Client: An aspartate sits in a loop of this target, beside a patch of methionine and phenylalanines. What is the protein, and what faces that site?

Consultant: It is a bacterial addiction module antidote protein of the HigA family, faced by a nanobody. The structures and effects on binding here all come from computation, not experiment.

Client: The target sequence is: MHIPANRPPTHPGKILKEEFLILMGITQQELANQLKMSYQRISEIVNEKRGISESTALRLAKFFDTSVEFWFNLQRACNLYYAQKKNLKY

The starting nanobody is: QVKLEESGGGLVQAGGSLRLSCAASGSVLTIRKTGWFRQAPGKEREFVADIERLRGGTYYADSVKGRFTIYRDNYKNTVYLQMNSLKPEDTAVYYCNAVLWFKGREYWGQGTQVTVSS

In silico complex, binder last:
């Protein structure tokens, strides 16, 4: 997994919005209903204000026919970037 | 995950009509296109027609253009194949196929027999 030193990796919420929801014509409310999750939680993920938990990754993988690792790896890249950024400050 | 269930096959006289149905269930919003293939005994499965879920674009094999019409009812998550002016060479097992957006993953129905007698 490669993490660019000078910019954050693409948030999994942006991938969900652009590569899945917009492409397939699925609204955030429709996704929330299909995943049995609150609209607010989906909106926060899509707007990059919340990460993808293990539970959410499993639901996304089942619904979209992705691997679970597809979502885990996107989230892990973000987690590592910000962890490395913190360590450089201290 | 998508499941497909075909119906509407049967025996029909040459020149007659049949309508096939393909009902989809599961993650149906992830489908990019749904369509029909057919396979006669001893032959390879061949494309018949498909329809795009979002924009409704339709595509037909040359052998069925003008005789077959594919259309959908999004309320029922069902795709129909109206087959008119049937010929004995249309005799085959007809399979519903759905292609998903993600990596072109495909799902298939169990097939429904269409037999056209002369």
């Amino acid at each position: 997994m490669h993490i660019p030193a000078n910019r954050p990796p693409t948030h999994p919420g942006k991938i969900l919005k652009e590569e899945f929801l917009i492409l397939m014509g699925i609204t955030q409310q429709e996704l929330a209903n299909q995943l049995k999750m609150s609209y607010q939680r989906i909106s926060e993920i899509v707007n990059e204000k919340r990460g993808i938990s293990e539970s959410t990754a499993l639901r996304l993988a089942k619904f979209f026919d992705t691997s679970v690792e597809f979502w885990f790896n996107l989230q892990r890249a973000c987690n590592l970037y910000y962890a490395q950024k913190k360590n450089l400050k201290y | 995950q998508v499941k497909l269930e075909e119906s509407g096959g049967g025996l029909v006289q040459a020149g007659g009509s049949l309508r096939l149905s393909c009902a989809a269930s599961g993650s149906v919003l992830t489908i990019r296109k749904t369509g029909w293939f057919r396979q006669a005994p001893g032959k390879e499965r061949e494309f018949v027609a498909d329809i795009e879920r979002l924009r409704g674009g339709t595509y037909y094999a040359d052998s069925v253009k003008g005789r077959f019409t594919i259309y959908r009812d999004n309320y029922k998550n069902t795709v129909y194949l109206q087959m008119n002016s049937l010929k004995p060479e249309d005799t085959a097992v007809y399979y519903c196929n759905a292609v998903l957006w993600f990596k072109g993953r495909e799902y298939w129905g169990q097939g429904t027999q269409v037999t056209v007698s002369s």

How do they meet?

Consultant: Numbering each chain sequentially, the target's aspartate is Asp65, contacted by the binder's Gln1, Leu100, Phe102 and Tyr107. CDR1 lies against target residues including Ile26 and Phe63, while Arg53 in CDR2 hydrogen-bonds to the backbone of target Met24. Each candidate is compared with the template, the best design so far.

Client: Would p.Phe102His, in CDR3, hurt the binder's grip?

Consultant: Yes, predicted binding weakens greatly. Phenylalanine rests against the target's Phe20, Asp65, Thr66 and Phe70, whereas histidine yields no reliable model of the complex. A smaller, more polar ring probably suits this largely hydrophobic spot poorly.

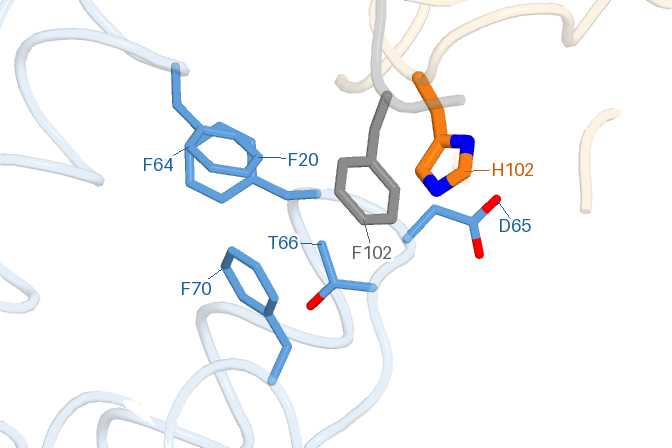
The p.Phe102His mutation near Phe20, Phe64, Asp65, Thr66 and Phe70, with the old side chain gray, the new one orange and target residues blue. Dashes in these pictures mark polar contacts in a single prediction; the discussion ignores those that don't recur across predictions.

Client: Does p.Leu54Ala, in CDR2, sacrifice binding strength?

Consultant: Yes, predicted strength drops. Both side chains only graze the target's Leu23, Met24 and Gly25, but contacts shift elsewhere. The binder's Leu29, Phe102 and Lys103 gain packing, while its Gln1 loses a hydrogen bond to Asp65 and its Ser27 lets go of target Phe63. Leucine may influence how the whole binder sits.

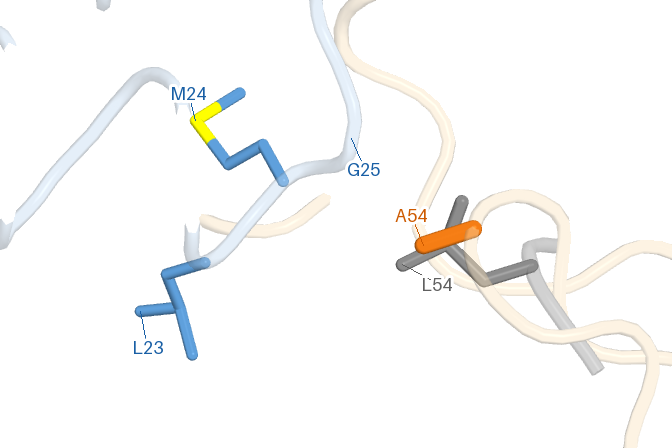
The p.Leu54Ala mutation beside target Leu23, Met24 and Gly25.

Client: Is the p.Trp101Leu candidate, altered in CDR3, stronger or weaker than the template?

Consultant: Much weaker, by prediction. Tryptophan lies against the target's Leu23 and Met24, and with leucine the binder cannot be placed with confidence. Hydrophobicity alone seems insufficient here.

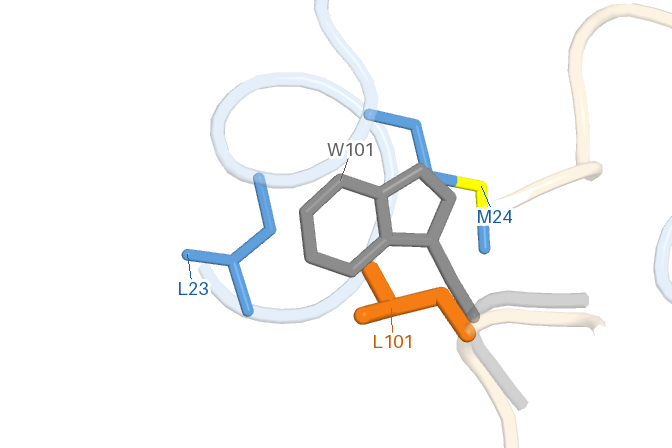
The p.Trp101Leu mutation beside target Leu23 and Met24.

Client: Does p.Thr30Asn, in CDR1, make it bind less well?

Consultant: Yes, far less well in the calculations. Threonine nestles against the target's Met24, Phe63 and Phe64, while asparagine leaves the binding arrangement uncertain. Trading a methyl-bearing side chain for a polar amide is probably costly among such nonpolar neighbors.

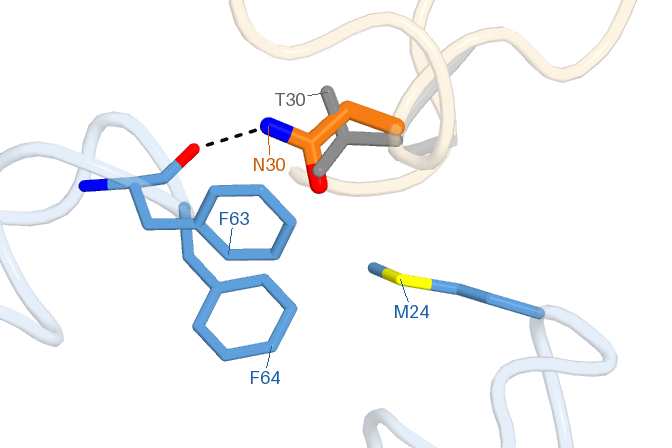
The p.Thr30Asn mutation among target Met24, Phe63 and Phe64.

Client: Can you tell me whether p.Trp101Ile binds less or more avidly?

Consultant: Much less avidly, the prediction says. Tryptophan's contact with target Leu23 and Met24 gives way to no dependable complex. Like leucine, isoleucine lacks a flat aromatic face, which may be what this surface needs.

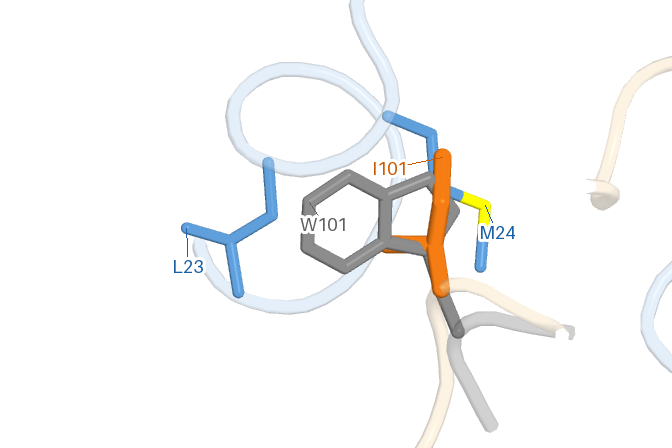
The p.Trp101Ile mutation next to target Leu23 and Met24.

Client: Would p.Arg105Lys, in CDR3, loosen the grip?

Consultant: No, it is predicted to improve it, and this candidate becomes the template. Arginine hardly reaches the target's Asp65, whereas lysine packs against it and forms a salt bridge. Both are positive, so the gain presumably comes from placing the charge better.

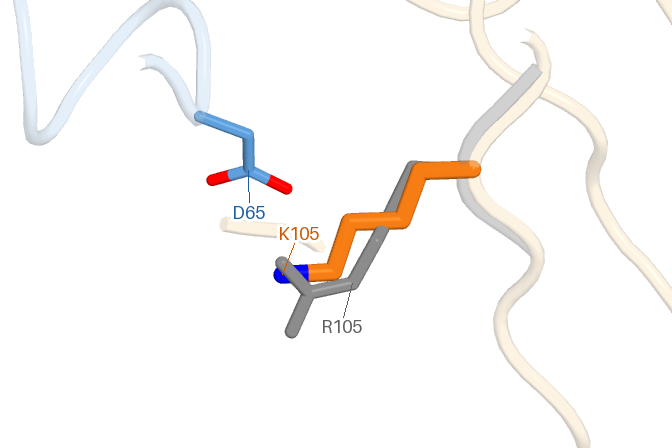
The p.Arg105Lys mutation beside target Asp65.

Client: With Lys105 in place, does p.Trp101Ile cost binding strength?

Consultant: Yes, a great deal of predicted strength. Again no trustworthy arrangement emerges once tryptophan stops covering target Leu23 and Met24. The added salt bridge apparently cannot compensate.

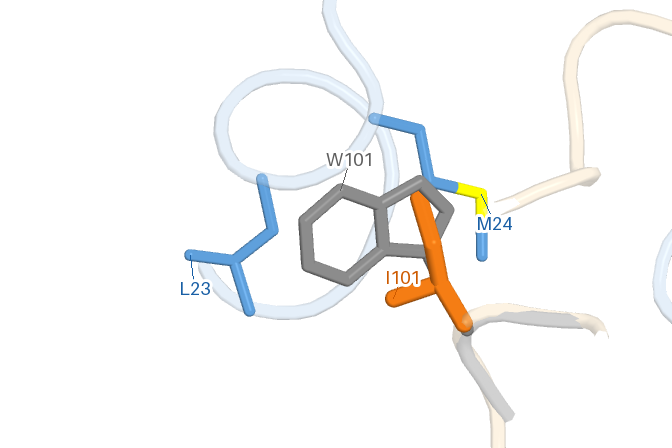
The p.Trp101Ile mutation in the Lys105 template, with target Leu23 and Met24.

Client: Which describes p.Leu54Tyr better, a stronger binder or a weaker one?

Consultant: A far weaker one, as modelled. Tyrosine packs against the target's Met24 and Gly25, which leucine only brushes, but the binder's Tyr107 loses its packing against Asp65. The larger ring may nudge the binder out of its preferred seat.

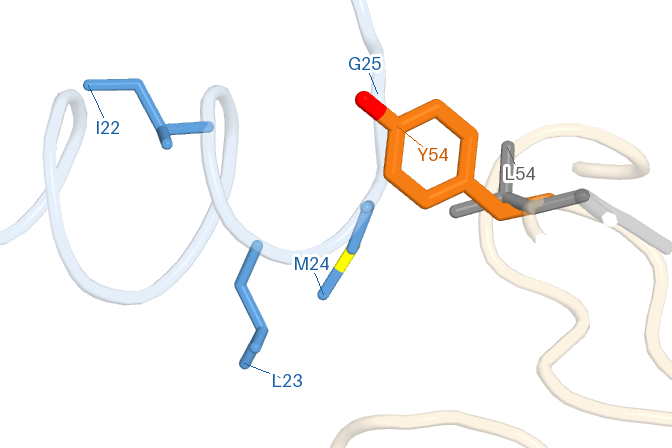
The p.Leu54Tyr mutation near target Ile22, Leu23, Met24 and Gly25.

Client: Does the p.Leu54Trp candidate bind less well than the template?

Consultant: Yes, it is expected to bind far less well. Leucine's light touch on target Leu23, Met24 and Gly25 is replaced by a complex too uncertain to interpret. Together with tyrosine, this suggests bulky rings fit badly here.

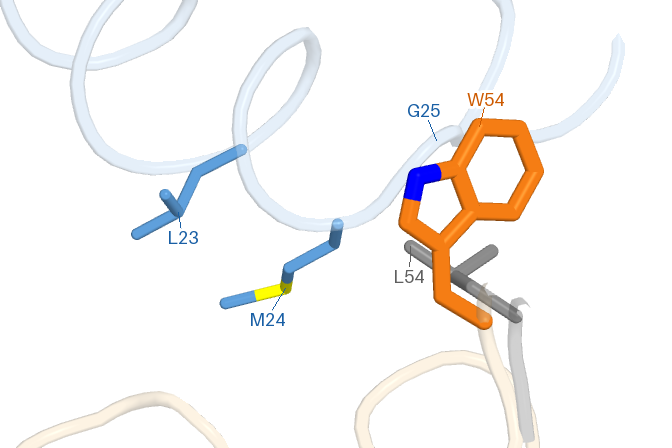
The p.Leu54Trp mutation near target Leu23, Met24 and Gly25.

Client: And does p.Trp101Phe bind less or more avidly?

Consultant: More avidly, by prediction, so it joins Lys105 in the template. Phenylalanine packs against the same target residues as tryptophan, Leu23 and Met24, so the contacts alone do not explain the gain. It keeps the aromatic face that leucine and isoleucine lack, perhaps at a more comfortable size.

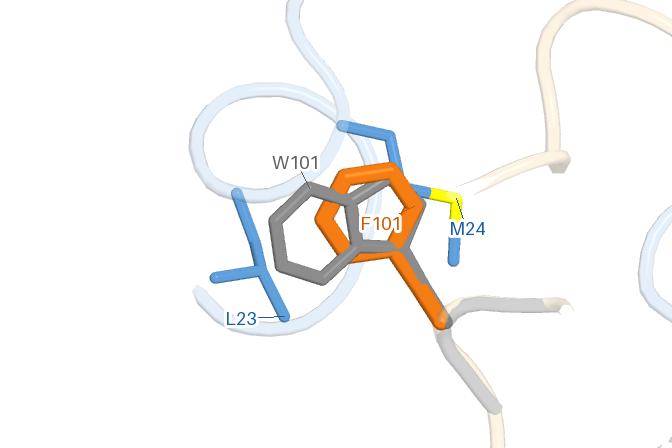
The p.Trp101Phe mutation against target Leu23 and Met24.

Client: Would p.Leu54Lys hurt the hold on the target?

Consultant: Yes, modelled binding weakens. In this template leucine packs against target Met24. Lysine keeps that contact and adds a hydrogen bond to the backbone of target Leu23, but that may not repay the cost of restraining a flexible, charged side chain and stripping water from it.

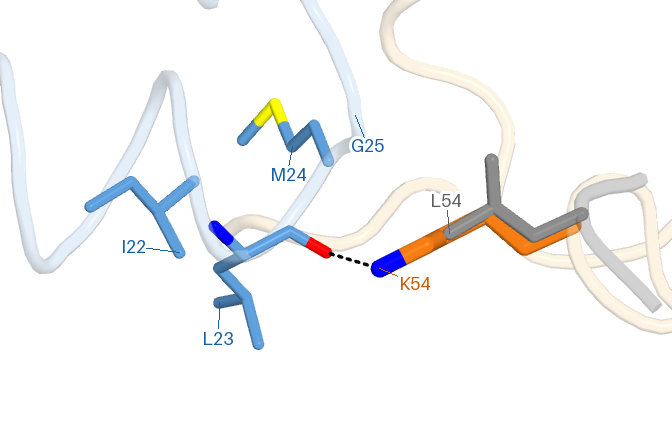
The p.Leu54Lys mutation near target Ile22, Leu23, Met24 and Gly25.

Client: Does p.Leu29Val, in CDR1, give up binding strength?

Consultant: Yes, computed strength falls. Leucine lies against the target's Ile26 and Glu30; valine keeps Ile26 but exchanges Glu30 for Phe63. The binder's Phe102 also regains contact with target Phe70, which the current template lacks. Valine branches close to the backbone and may lack the shape to reach Glu30.

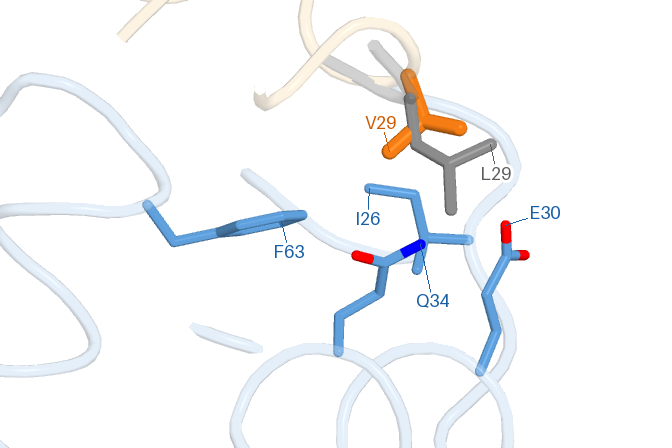
The p.Leu29Val mutation among target Ile26, Glu30, Gln34 and Phe63.

Client: Is p.Phe101Leu a stronger or a weaker binder than the template?

Consultant: A much weaker one in the predictions. Phenylalanine covers target Leu23 and Met24, while leucine again produces no convincing complex. Being smaller than tryptophan seems useful only if the side chain stays aromatic.

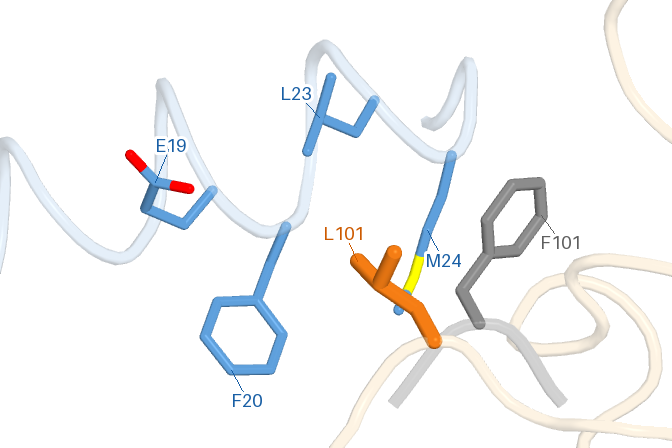
The p.Phe101Leu mutation near target Glu19, Phe20, Leu23 and Met24.

Client: Does p.Ser27Tyr, in CDR1, leave it binding less well?

Consultant: Yes, predicted binding is far poorer. Serine packs against target Phe63 and hydrogen-bonds to its backbone; tyrosine touches Lys62 and Phe63 but forfeits that bond. The binder's Gln1 also loses its hydrogen bonds to target Lys62 and Asp65, and its Thr30 parts from Met24. The ring probably pries apart a close fit.

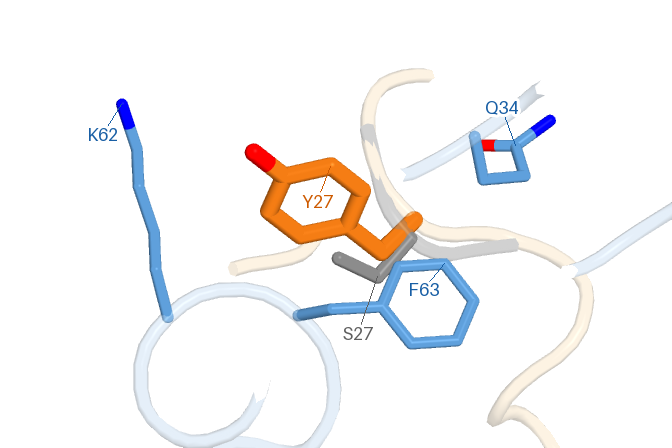
The p.Ser27Tyr mutation near target Gln34, Lys62 and Phe63.

Client: What about p.Tyr107Leu, in CDR3: less avid or more?

Consultant: Far less avid, as computed. Tyrosine both packs against and hydrogen-bonds to target Asp65, and with leucine the binder finds no well-defined position. Leucine has neither ring nor hydroxyl, so this candidate cannot tell us which matters more.

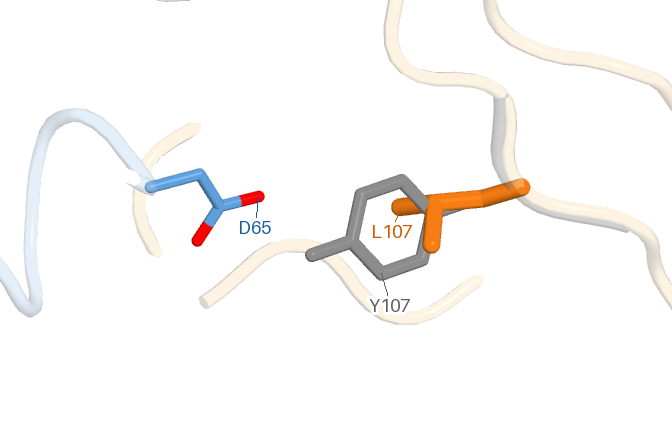
The p.Tyr107Leu candidate overlaid on the template's pose, beside target Asp65.

Client: Would p.Leu29Ile weaken the grip?

Consultant: Yes, sharply, according to the model. Like valine, isoleucine keeps target Ile26, trades Glu30 for Phe63, and lets the binder's Phe102 touch Phe70. Here the salt bridge from binder Lys105 to Asp65 also disappears, possibly explaining the larger drop. Since isoleucine is leucine's isomer, branching appears to matter more than size.

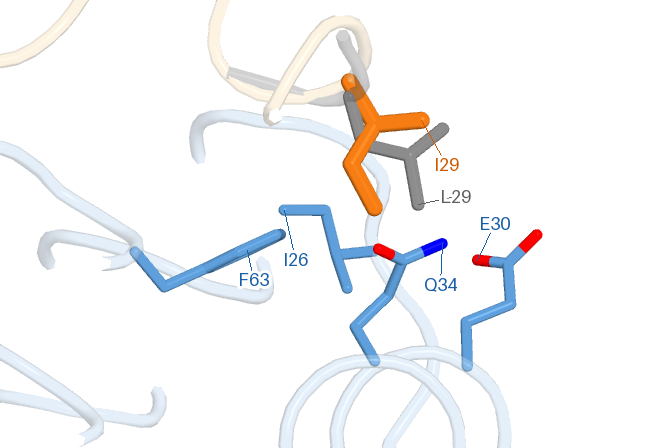
The p.Leu29Ile mutation among target Ile26, Glu30, Gln34 and Phe63.

Client: Does p.Phe102Pro sacrifice strength?

Consultant: Yes, the predicted loss is large. The template's phenylalanine sits against target Phe20, Asp65 and Thr66, while proline gives no credible bound arrangement. As with histidine, the large nonpolar ring is gone, and proline may also distort the loop.

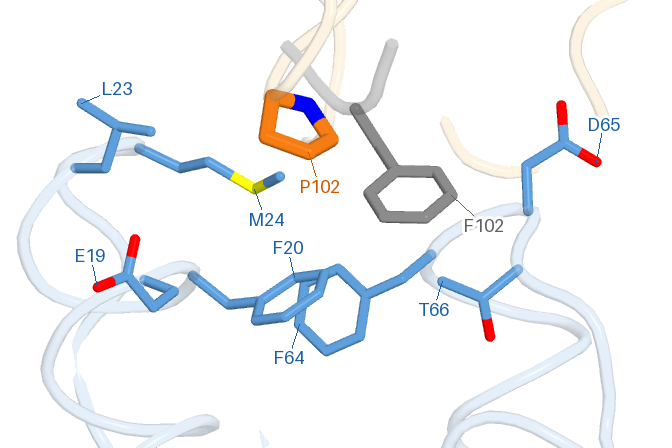
The p.Phe102Pro mutation near target Glu19, Phe20, Leu23, Met24, Phe64, Asp65 and Thr66.

Client: Is p.Leu100Val, in CDR3, the stronger binder or the weaker?

Consultant: The weaker, by prediction. Leucine packs against target Asp65, but valine makes no lasting contact, and the binder's Gln1 loses its backbone hydrogen bond to that aspartate. Valine is probably too short.

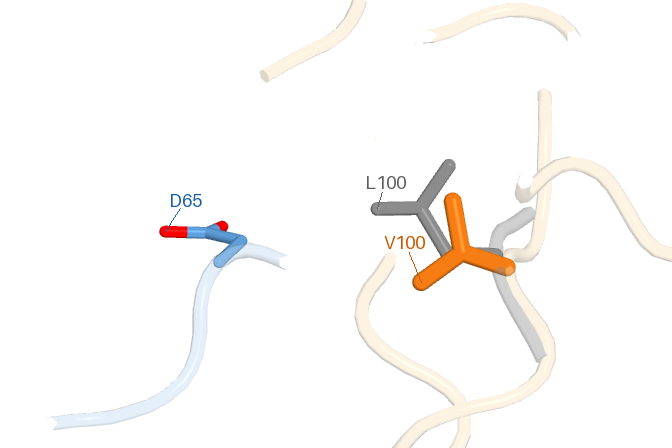
The p.Leu100Val mutation beside target Asp65.

Client: Which design comes out best overall?

Consultant: The one carrying p.Arg105Lys and p.Trp101Phe, which has a confidently modelled interface and is predicted to bind better than the starting nanobody.

Its sequence is: QVKLEESGGGLVQAGGSLRLSCAASGSVLTIRKTGWFRQAPGKEREFVADIERLRGGTYYADSVKGRFTIYRDNYKNTVYLQMNSLKPEDTAVYYCNAVLFFKGKEYWGQGTQVTVSS

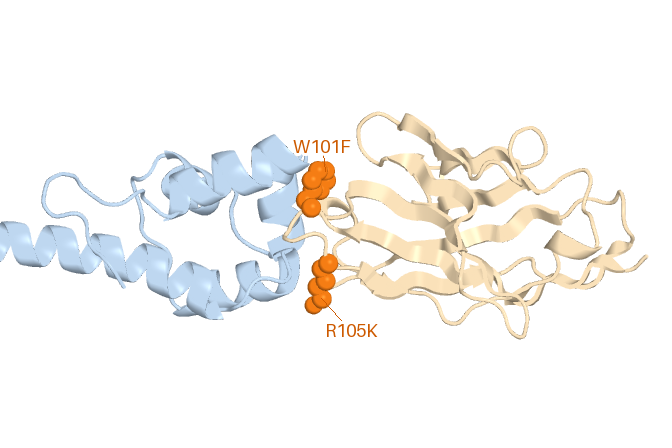
The final complex, with the target pale blue, the binder pale orange and the side chains that differ from the start as orange spheres.

Client: So what does this target want from a binder?

Consultant: The predictions favor surrounding its Asp65 with the binder's Lys105 for a salt bridge, Tyr107 for packing and hydrogen bonding, and Leu100 for reach, assisted by the backbone of Gln1. On the neighboring hydrophobic surface they favor aromatic rings: binder Phe101 over target Leu23 and Met24, and binder Phe102 against target Phe20 and Thr66.

In CDR1 they favor a small hydrogen-bonding Ser27 at target Phe63, Leu29 against target Ile26 and Glu30, and Thr30 among target Met24, Phe63 and Phe64. In CDR2, Leu54 beats every replacement tried, while Arg53 keeps its bond to the target backbone but is never varied.

They disfavor aliphatic side chains at binder position 101, histidine or proline at 102, leucine at 107, asparagine at 30, bulky rings at 27 or 54, and branching next to the backbone at 29 or 100. An added contact is no guarantee of better predicted binding, especially when hydrogen bonds or packing are lost elsewhere.